Client: What surface does this minibinder cover on its target, a cyclophilin TM1367-like domain-containing protein?

Target sequence: MKIRITAGTVSVEAELASTPCAGAVAGVLPVTTSPNEWGDEFYFEVPVHMPLDNTATREVKAGDIGYWPPGNAVAIFFGPTPLSTGQDPVPASEVNIIGRITSDPGSLRNARGAGSIRLEPET

Starting binder sequence: SLKRRFQAAMTEVTRFYLENGGNFDDLTEEDLADDDAGDDGLDFESEEEFLAEMGEHNKLLAKLYRFIVSDLSPSLREKVFRLARKEFRRAQ

Structure prediction before any mutation:
């Protein structure tokens, strides 16, 4: 499923996977919320309750979109987090991989400090 | 801000966990030693107080803390609280 992510004035294109978790997230779109930041990561709660699945990993790349079950949260990775030793993001714990940014994920660095983030179906 | 201090504290707690093979058994009294530098009068005497205040500023951090300690013995849970409180004080 194609989606658009808008953080402040910055917009990127992404695609959600076809897993049950990704489908549950797609089912609550559009969402607009206030993001938390952790280095080059936005994270926020969504009204989705899914367990870790067979996509669960701590090995993520810039552009990955994850779901973190303990917080019912979506995480959008666009560069290093404070745990990173290199350029790759390092999440605090395992996340389900639910999608990927298909445009330039690095453009989200210009949206740090944004008061809002919106995820919506691309039409 | 308190939100940033709680996030910094949780970053250091998580860093210790991951760097030590996913456990807290290697916490030493030196790791937990707290000098009084940077104290702004926010002194949490219990884990419950610390979690409540953290949750007021970022409930996802409070959920991360609960996730990290969920399977720990009471003595290790107390050590994690001492580490988190120390790192919160240092993060001014």
């Amino acid at each position: 499923m194609k989606i658009r992510i808008t953080a402040g004035t910055v917009s990127v294109e992404a695609e959600l996977a076809s897993t049950p978790c990704a489908g549950a997230v797609a089912g609550v779109l559009p969402v607009t919320t206030s993001p938390n930041e952790w280095g080059d990561e936005f994270y926020f709660e969504v009204p989705v309750h899914m367990p870790l699945d067979n996509t669960a990993t701590r090995e993520v790349k810039a552009g990955d979109i994850g779901y973190w079950p303990p917080g019912n949260a979506v995480a959008i990775f666009f560069g290093p987090t404070p745990l990173s030793t290199g350029q790759d993001p390092v999440p605090a714990s395992e996340v389900n991989i639910i999608g990927r940014i298909t445009s330039d994920p690095g453009s989200l660095r210009n949206a740090r400090g944004a008061g809002s983030i919106r995820l919506e179906p691309e039409t | 801000s308190l939100k940033r201090r709680f996030q910094a504290a949780m970053t250091e707690v998580t860093r210790f966990y991951l760097e030590n093979g996913g456990n807290f058994d290697d916490l030493t009294e030196e790791d937990l030693a707290d000098d009084d530098a940077g104290d702004d009068g926010l002194d949490f005497e219990s884990e419950e107080e610390f979690l409540a205040e953290m949750g007021e500023h970022n409930k996802l951090l409070a959920k991360l803390y609960r996730f990290i300690v969920s399977d720990l013995s009471p003595s290790l849970r107390e050590k994690v609280f001492r580490l988190a409180r120390k790192e919160f004080r240092r993060a001014q």

Consultant: It covers an aromatic patch of target strands, including W38, Y43 and W68, bordered by acidic E45, helical P70 and G71, and loop residues such as L83 and A92. The binder meets it with helix 1, helix 3 and the loop before helix 3. All structures and effects here are computed, with variants compared on how their predicted interfaces score; nothing is measured.

Client: Taking the best design so far as the baseline, what does Q7N/R15K do?

Consultant: It is inferior by the score. In helix 1, Q7 hydrogen-bonds to target Y43 and the E37 backbone and rests on W38, whereas the shorter asparagine only grazes E37. K15 keeps target L83 but loses arginine's bond to the P82 backbone. Reach probably matters, though either replacement could be responsible.

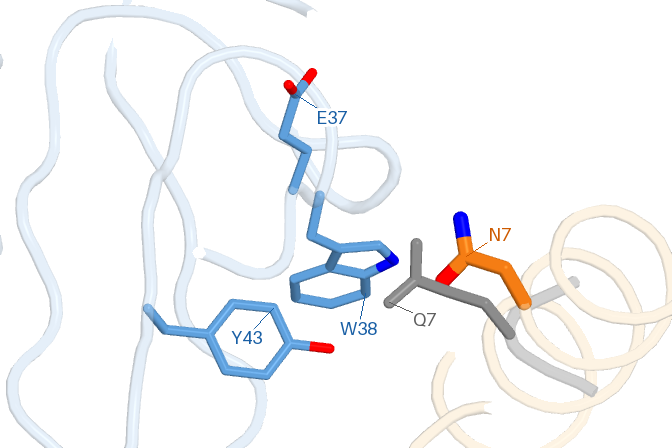
Q7N near target E37, W38 and Y43, with the old side chain gray, the new one orange and target residues blue. Each close-up shows one of several predicted models, with close polar atoms joined by dashes; the text counts only contacts that most of the models share.

Client: What about T14V/K59R?

Consultant: The predicted effect is positive, making this the baseline. Valine swaps threonine's hydroxyl for a methyl and adds target L83 to the existing A92 contact, plausibly suiting that nonpolar spot. In helix 3, R59 preserves lysine's salt bridge with target E45. Their contributions cannot be separated.

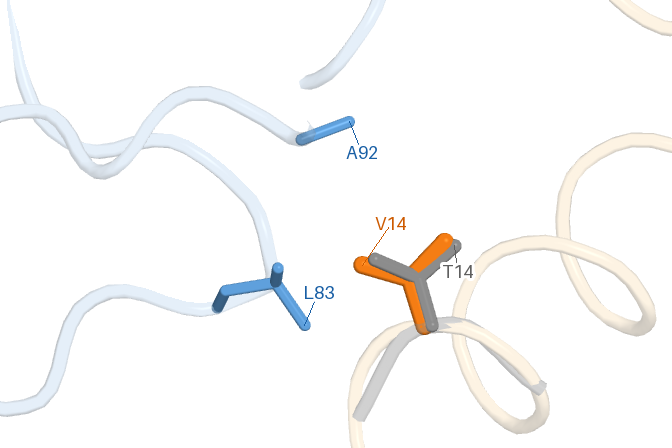
T14V with target L83 and A92.

Client: How does S46T/F67H fare?

Consultant: This variant is superior by the score, and both replacements carry forward. Binder loop position 46 makes no steady target contact either way. In helix 3, H67 keeps phenylalanine's contact with target P70 but gives up W68, while binder T11 gains target L83. These contacts do not clearly explain the improvement.

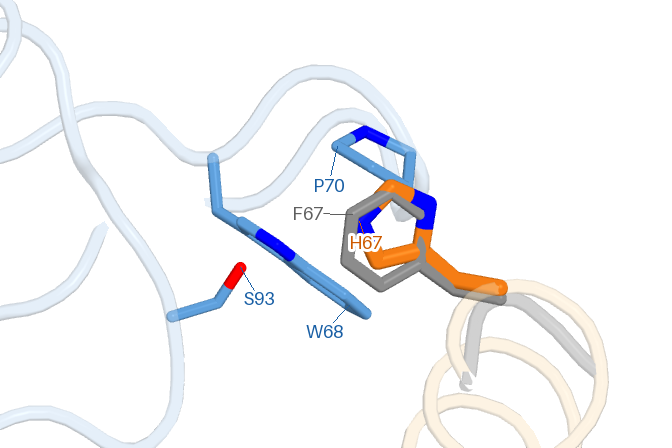
F67H with target W68, P70 and S93.

Client: And K63V/L64Y, in helix 3?

Consultant: The predicted effect is about neutral, so the baseline stays. V63 retains target W68 but loses lysine's E45 salt bridge and G71 contact. Y64 keeps leucine's W68 contact and adds target A92, including a backbone hydrogen bond. Helix 1 loses some packing, so gains and losses may cancel.

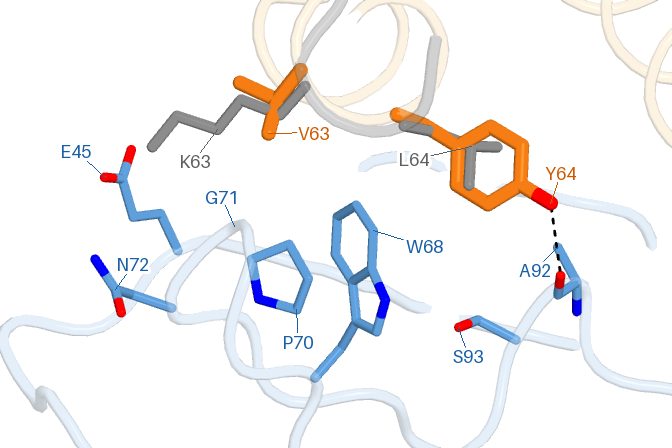
K63V/L64Y with target E45, W68, G71 and A92.

Client: What happens with Y17F/K63R?

Consultant: By the score, it is inferior. Removing the hydroxyl from binder Y17 ends a faint contact with target R58. R63 still pairs with target E45, but exchanges lysine's packing on W68 and G71 for a hydrogen bond to the G71 backbone, perhaps a poor trade.

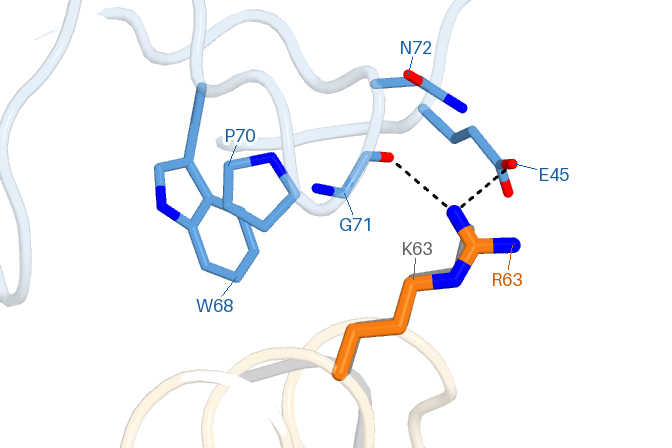
K63R with target E45, W68 and G71.

Client: What does L60S/K63W give?

Consultant: A strongly negative predicted effect. The model cannot place this binder with confidence, so its contacts are unknown. In the baseline, helix 3's L60 nestles against target Y43, F44, G71 and A73. Small, polar serine might leave that space unfilled, and tryptophan might crowd the spot where K63 lies along target W68.

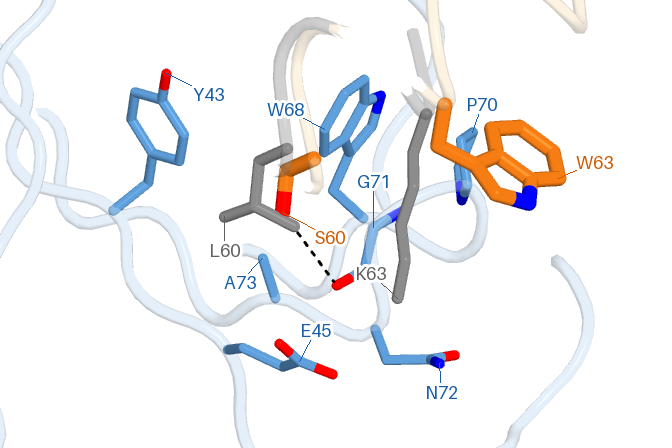
L60S/K63W with target Y43, E45, W68, G71 and A73.

Client: How about R15I/L60Q?

Consultant: It is far inferior by the score. I15 touches target L83 but cannot make arginine's bond to P82. Q60 keeps target Y43, touches E45 and bonds to the G71 backbone, yet loses F44 and A73. A polar amide may be a poor substitute for leucine on this largely nonpolar surface.

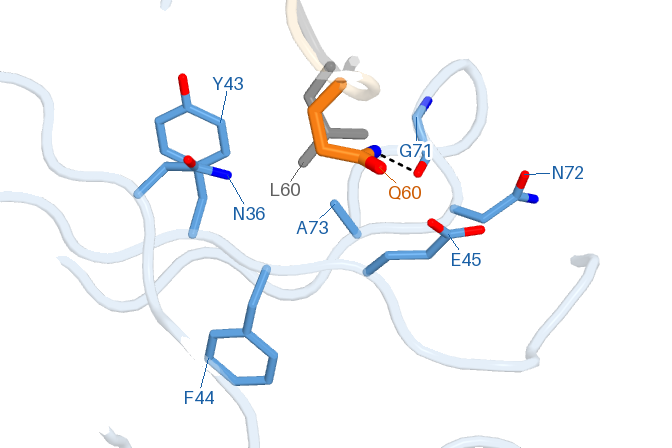
L60Q with target Y43, F44, E45, G71 and A73.

Client: And N58M/K63R?

Consultant: The predicted effect is negative. In the binder's loop, methionine only brushes target Y43, losing asparagine's hydrogen bond, and binder Q7 loses its bond to that tyrosine too. R63 again trades packing for a bond to target G71. Both variants containing K63R fall behind, though neither isolates it.

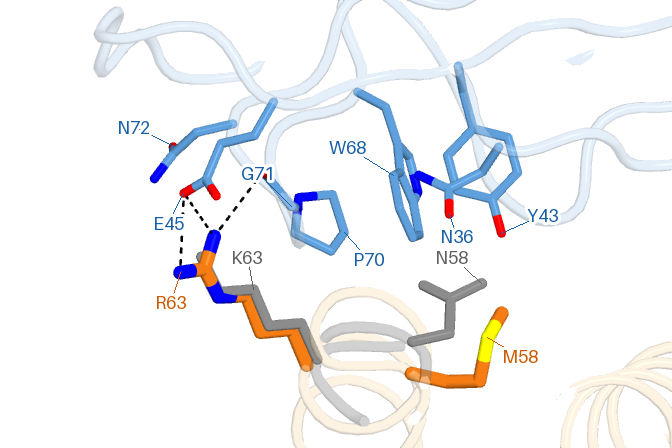
N58M/K63R with target Y43, E45, W68 and G71.

Client: Where does N58H/R59E land?

Consultant: It is inferior to the baseline by the score. H58 preserves the hydrogen bond to target Y43 and adds packing against it and N36. E59, however, turns a salt bridge with target E45 into two neighboring negative charges. Repulsion is the likelier explanation.

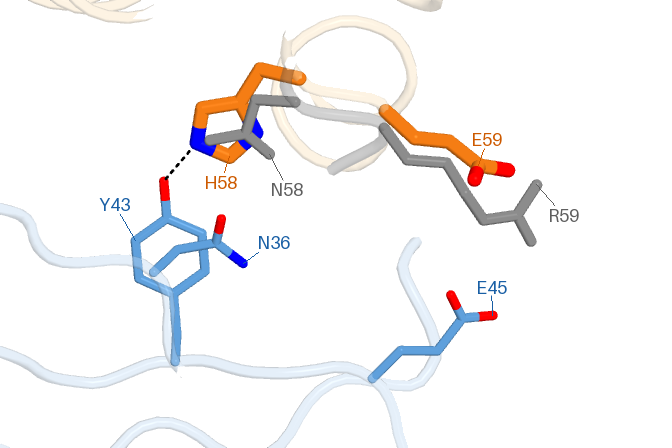
N58H/R59E with target N36, Y43 and E45.

Client: What comes of K3Y/H67N?

Consultant: The predicted effect is sharply negative. In helix 1, Y3 loses lysine's hydrogen bond to target N36 and only skims the surface. N67 still touches target P70, without histidine's ring. Binder Q7, T11 and K63 each lose a contact, suggesting a wider disturbance.

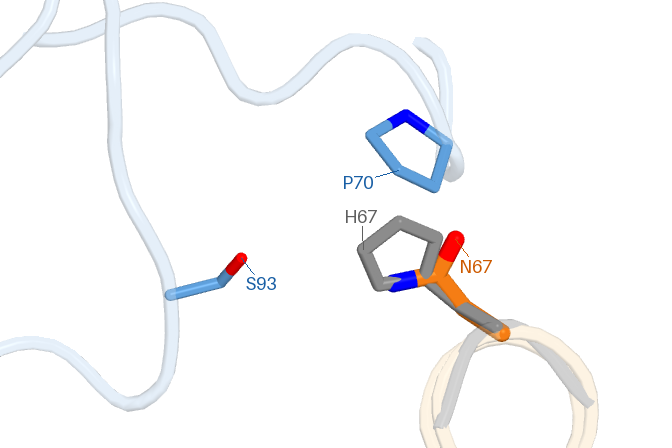
H67N with target P70 and S93.

Client: What about N58D/R66E?

Consultant: It is superior by the score and becomes the baseline. D58 keeps the hydrogen bond to target Y43 and now also packs against it; a carboxylate is a good acceptor for a tyrosine hydroxyl. Binder position 66 has no steady contact before or after, though its charge reversal could contribute. The gain comes despite binder K63 losing its salt bridge with target E45.

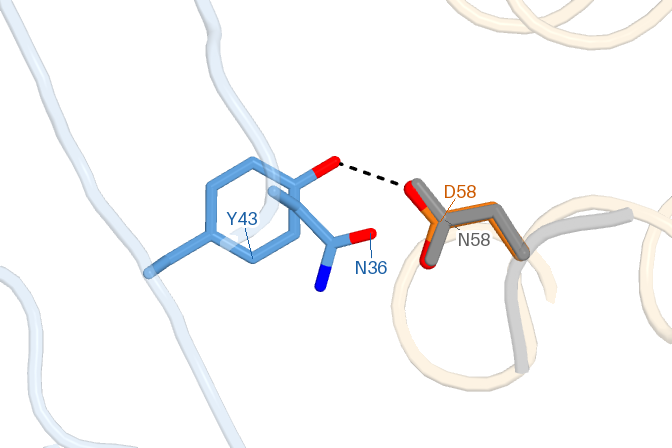
N58D with target N36 and Y43.

Client: How does K3A/L60F compare?

Consultant: Its predicted effect is negative. A3 cannot bond to target N36. F60 keeps all of leucine's partners and adds target N36, E45 and W68, but binder Q7 loses its bond to Y43. The ring may be too bulky, or the missing lysine may outweigh any benefit.

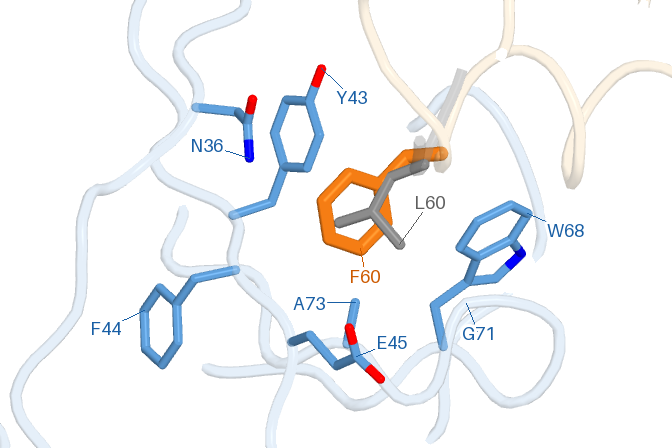
L60F with target N36, Y43, F44, E45, W68, G71 and A73.

Client: And R15I/L18N?

Consultant: That variant is inferior by the score. I15 again keeps target L83 without the P82 hydrogen bond. Farther along helix 1, N18 gives up leucine's packing against target R58 and barely reaches L83. Both replacements plausibly loosen the helix's hold on the target loops.

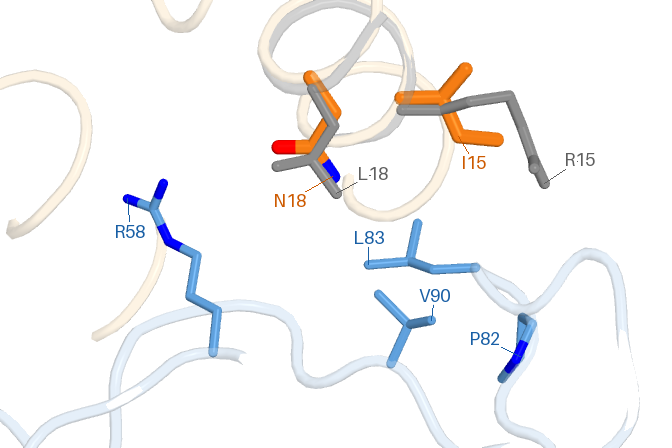
R15I/L18N with target R58, P82 and L83.

Client: What does V14Y/R15F do?

Consultant: The predicted effect is heavily negative. Y14 keeps target L83 and A92 and adds a bond to the A92 backbone, while F15 keeps L83 but loses the P82 bond. Binder T11, L18 and K63 also shed contacts, so two adjacent rings may be more than this surface accommodates.

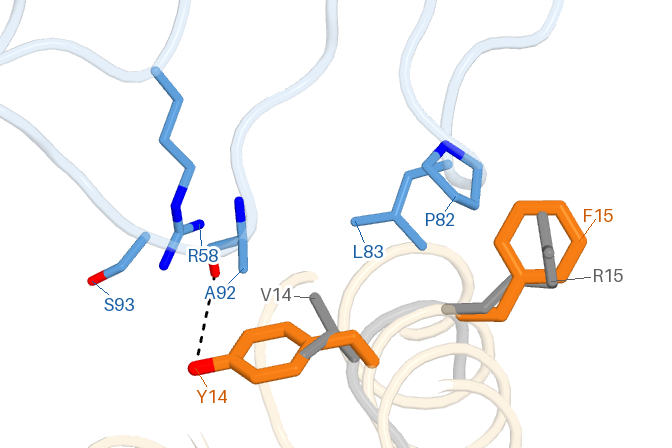
V14Y/R15F with target R58, P82, L83 and A92.

Client: How about D58E/K63Q?

Consultant: By the score, it is far inferior. Glutamate has aspartate's charge but an extra carbon, and it loses the hydrogen bond to target Y43, hinting that geometry matters. Q63 retains target W68 but not G71. Binder K3 and Q7 also lose their bonds to target N36 and Y43, respectively.

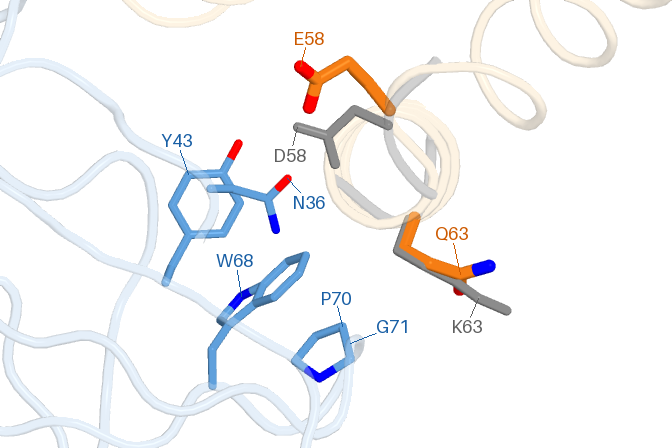
D58E/K63Q with target N36, Y43, W68 and G71.

Client: What follows from V14E/D58N?

Consultant: A large negative predicted effect. E14 forms a salt bridge with target R58 while still touching L83 and A92, but binder T11 and R15 lose their packing on L83. Binder N58 bonds to target Y43 without packing against it. Placing a charge against nonpolar residues may cost more than the bridge returns, though the return to asparagine could share the blame.

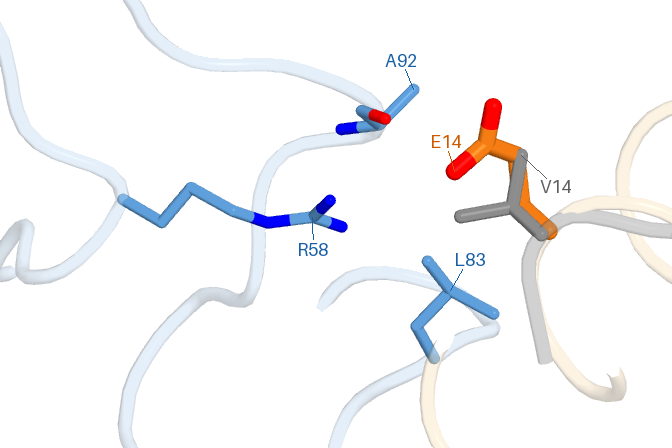
V14E with target R58, L83 and A92.

Client: And D58S/L60N?

Consultant: It is markedly inferior by the score. S58 loses the hydrogen bond to target Y43, perhaps being too short. N60 touches target Y43 and W68 but abandons F44, G71 and A73. Every variant with a polar residue at binder position 60 does much worse, although each carries another replacement.

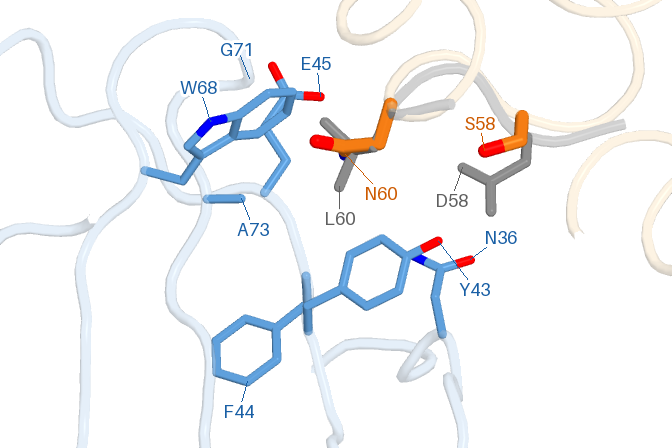
D58S/L60N with target Y43, F44, W68, G71 and A73.

Client: What about V14T/H67F?

Consultant: The predicted effect is negative. Restoring these starting residues leaves T14 touching target A92 alone, and binder T11 loses L83 as well. F67 keeps target P70 and adds S93. The result supports valine and histidine as a pair without apportioning credit.

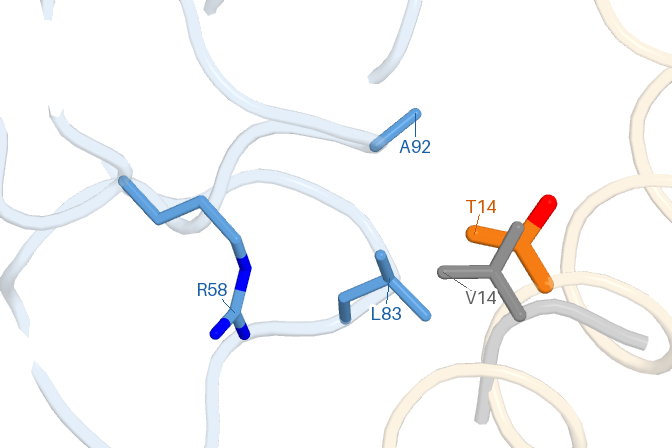
V14T with target R58, L83 and A92.

Client: Which design is best overall?

Consultant: The one carrying T14V/S46T/N58D/K59R/R66E/F67H. It is far superior to the start by the score, and its interface is predicted with confidence.

Its sequence: SLKRRFQAAMTEVVRFYLENGGNFDDLTEEDLADDDAGDDGLDFETEEEFLAEMGEHDRLLAKLYEHIVSDLSPSLREKVFRLARKEFRRAQ

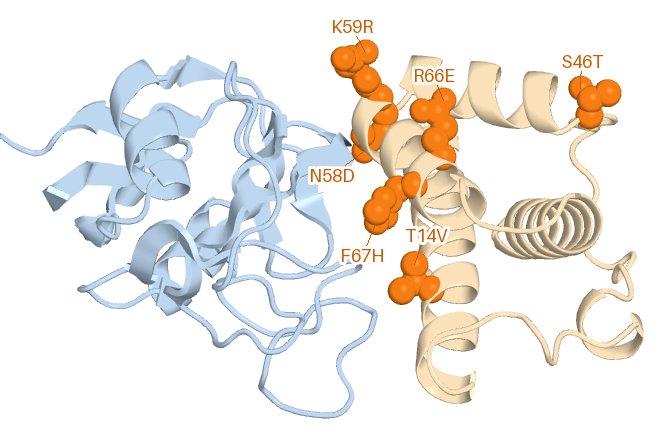
The final complex, with the target pale blue, the binder pale orange and side chains that differ from the start as orange spheres.

Client: So what does this target want from a binder?

Consultant: With the caution that replacements come in pairs, the predictions favor a snug nonpolar core surrounded by well-placed hydrogen bonds. In helix 3, that means leucine at 60 against target Y43, F44, G71 and A73, a positive charge at 59 facing target E45, K63 and L64 on target W68, and histidine at 67 on target P70. In the preceding loop, they favor a short acceptor, D58, for target Y43.

In helix 1, they favor small, nonpolar V14 against target L83 and A92, with T11 on target W38 and L18 on target R58. Long polar side chains complete the interface: K3 reaches target N36, Q7 reaches target E37 and Y43, and R15 reaches the target's P82 backbone.

They disfavor polar residues at binder position 60, an acid at 59, charge at 14, paired rings at 14 and 15, and losing arginine at 15. An extra contact or salt bridge does not by itself promise tighter predicted binding, especially when existing contacts are lost alongside it.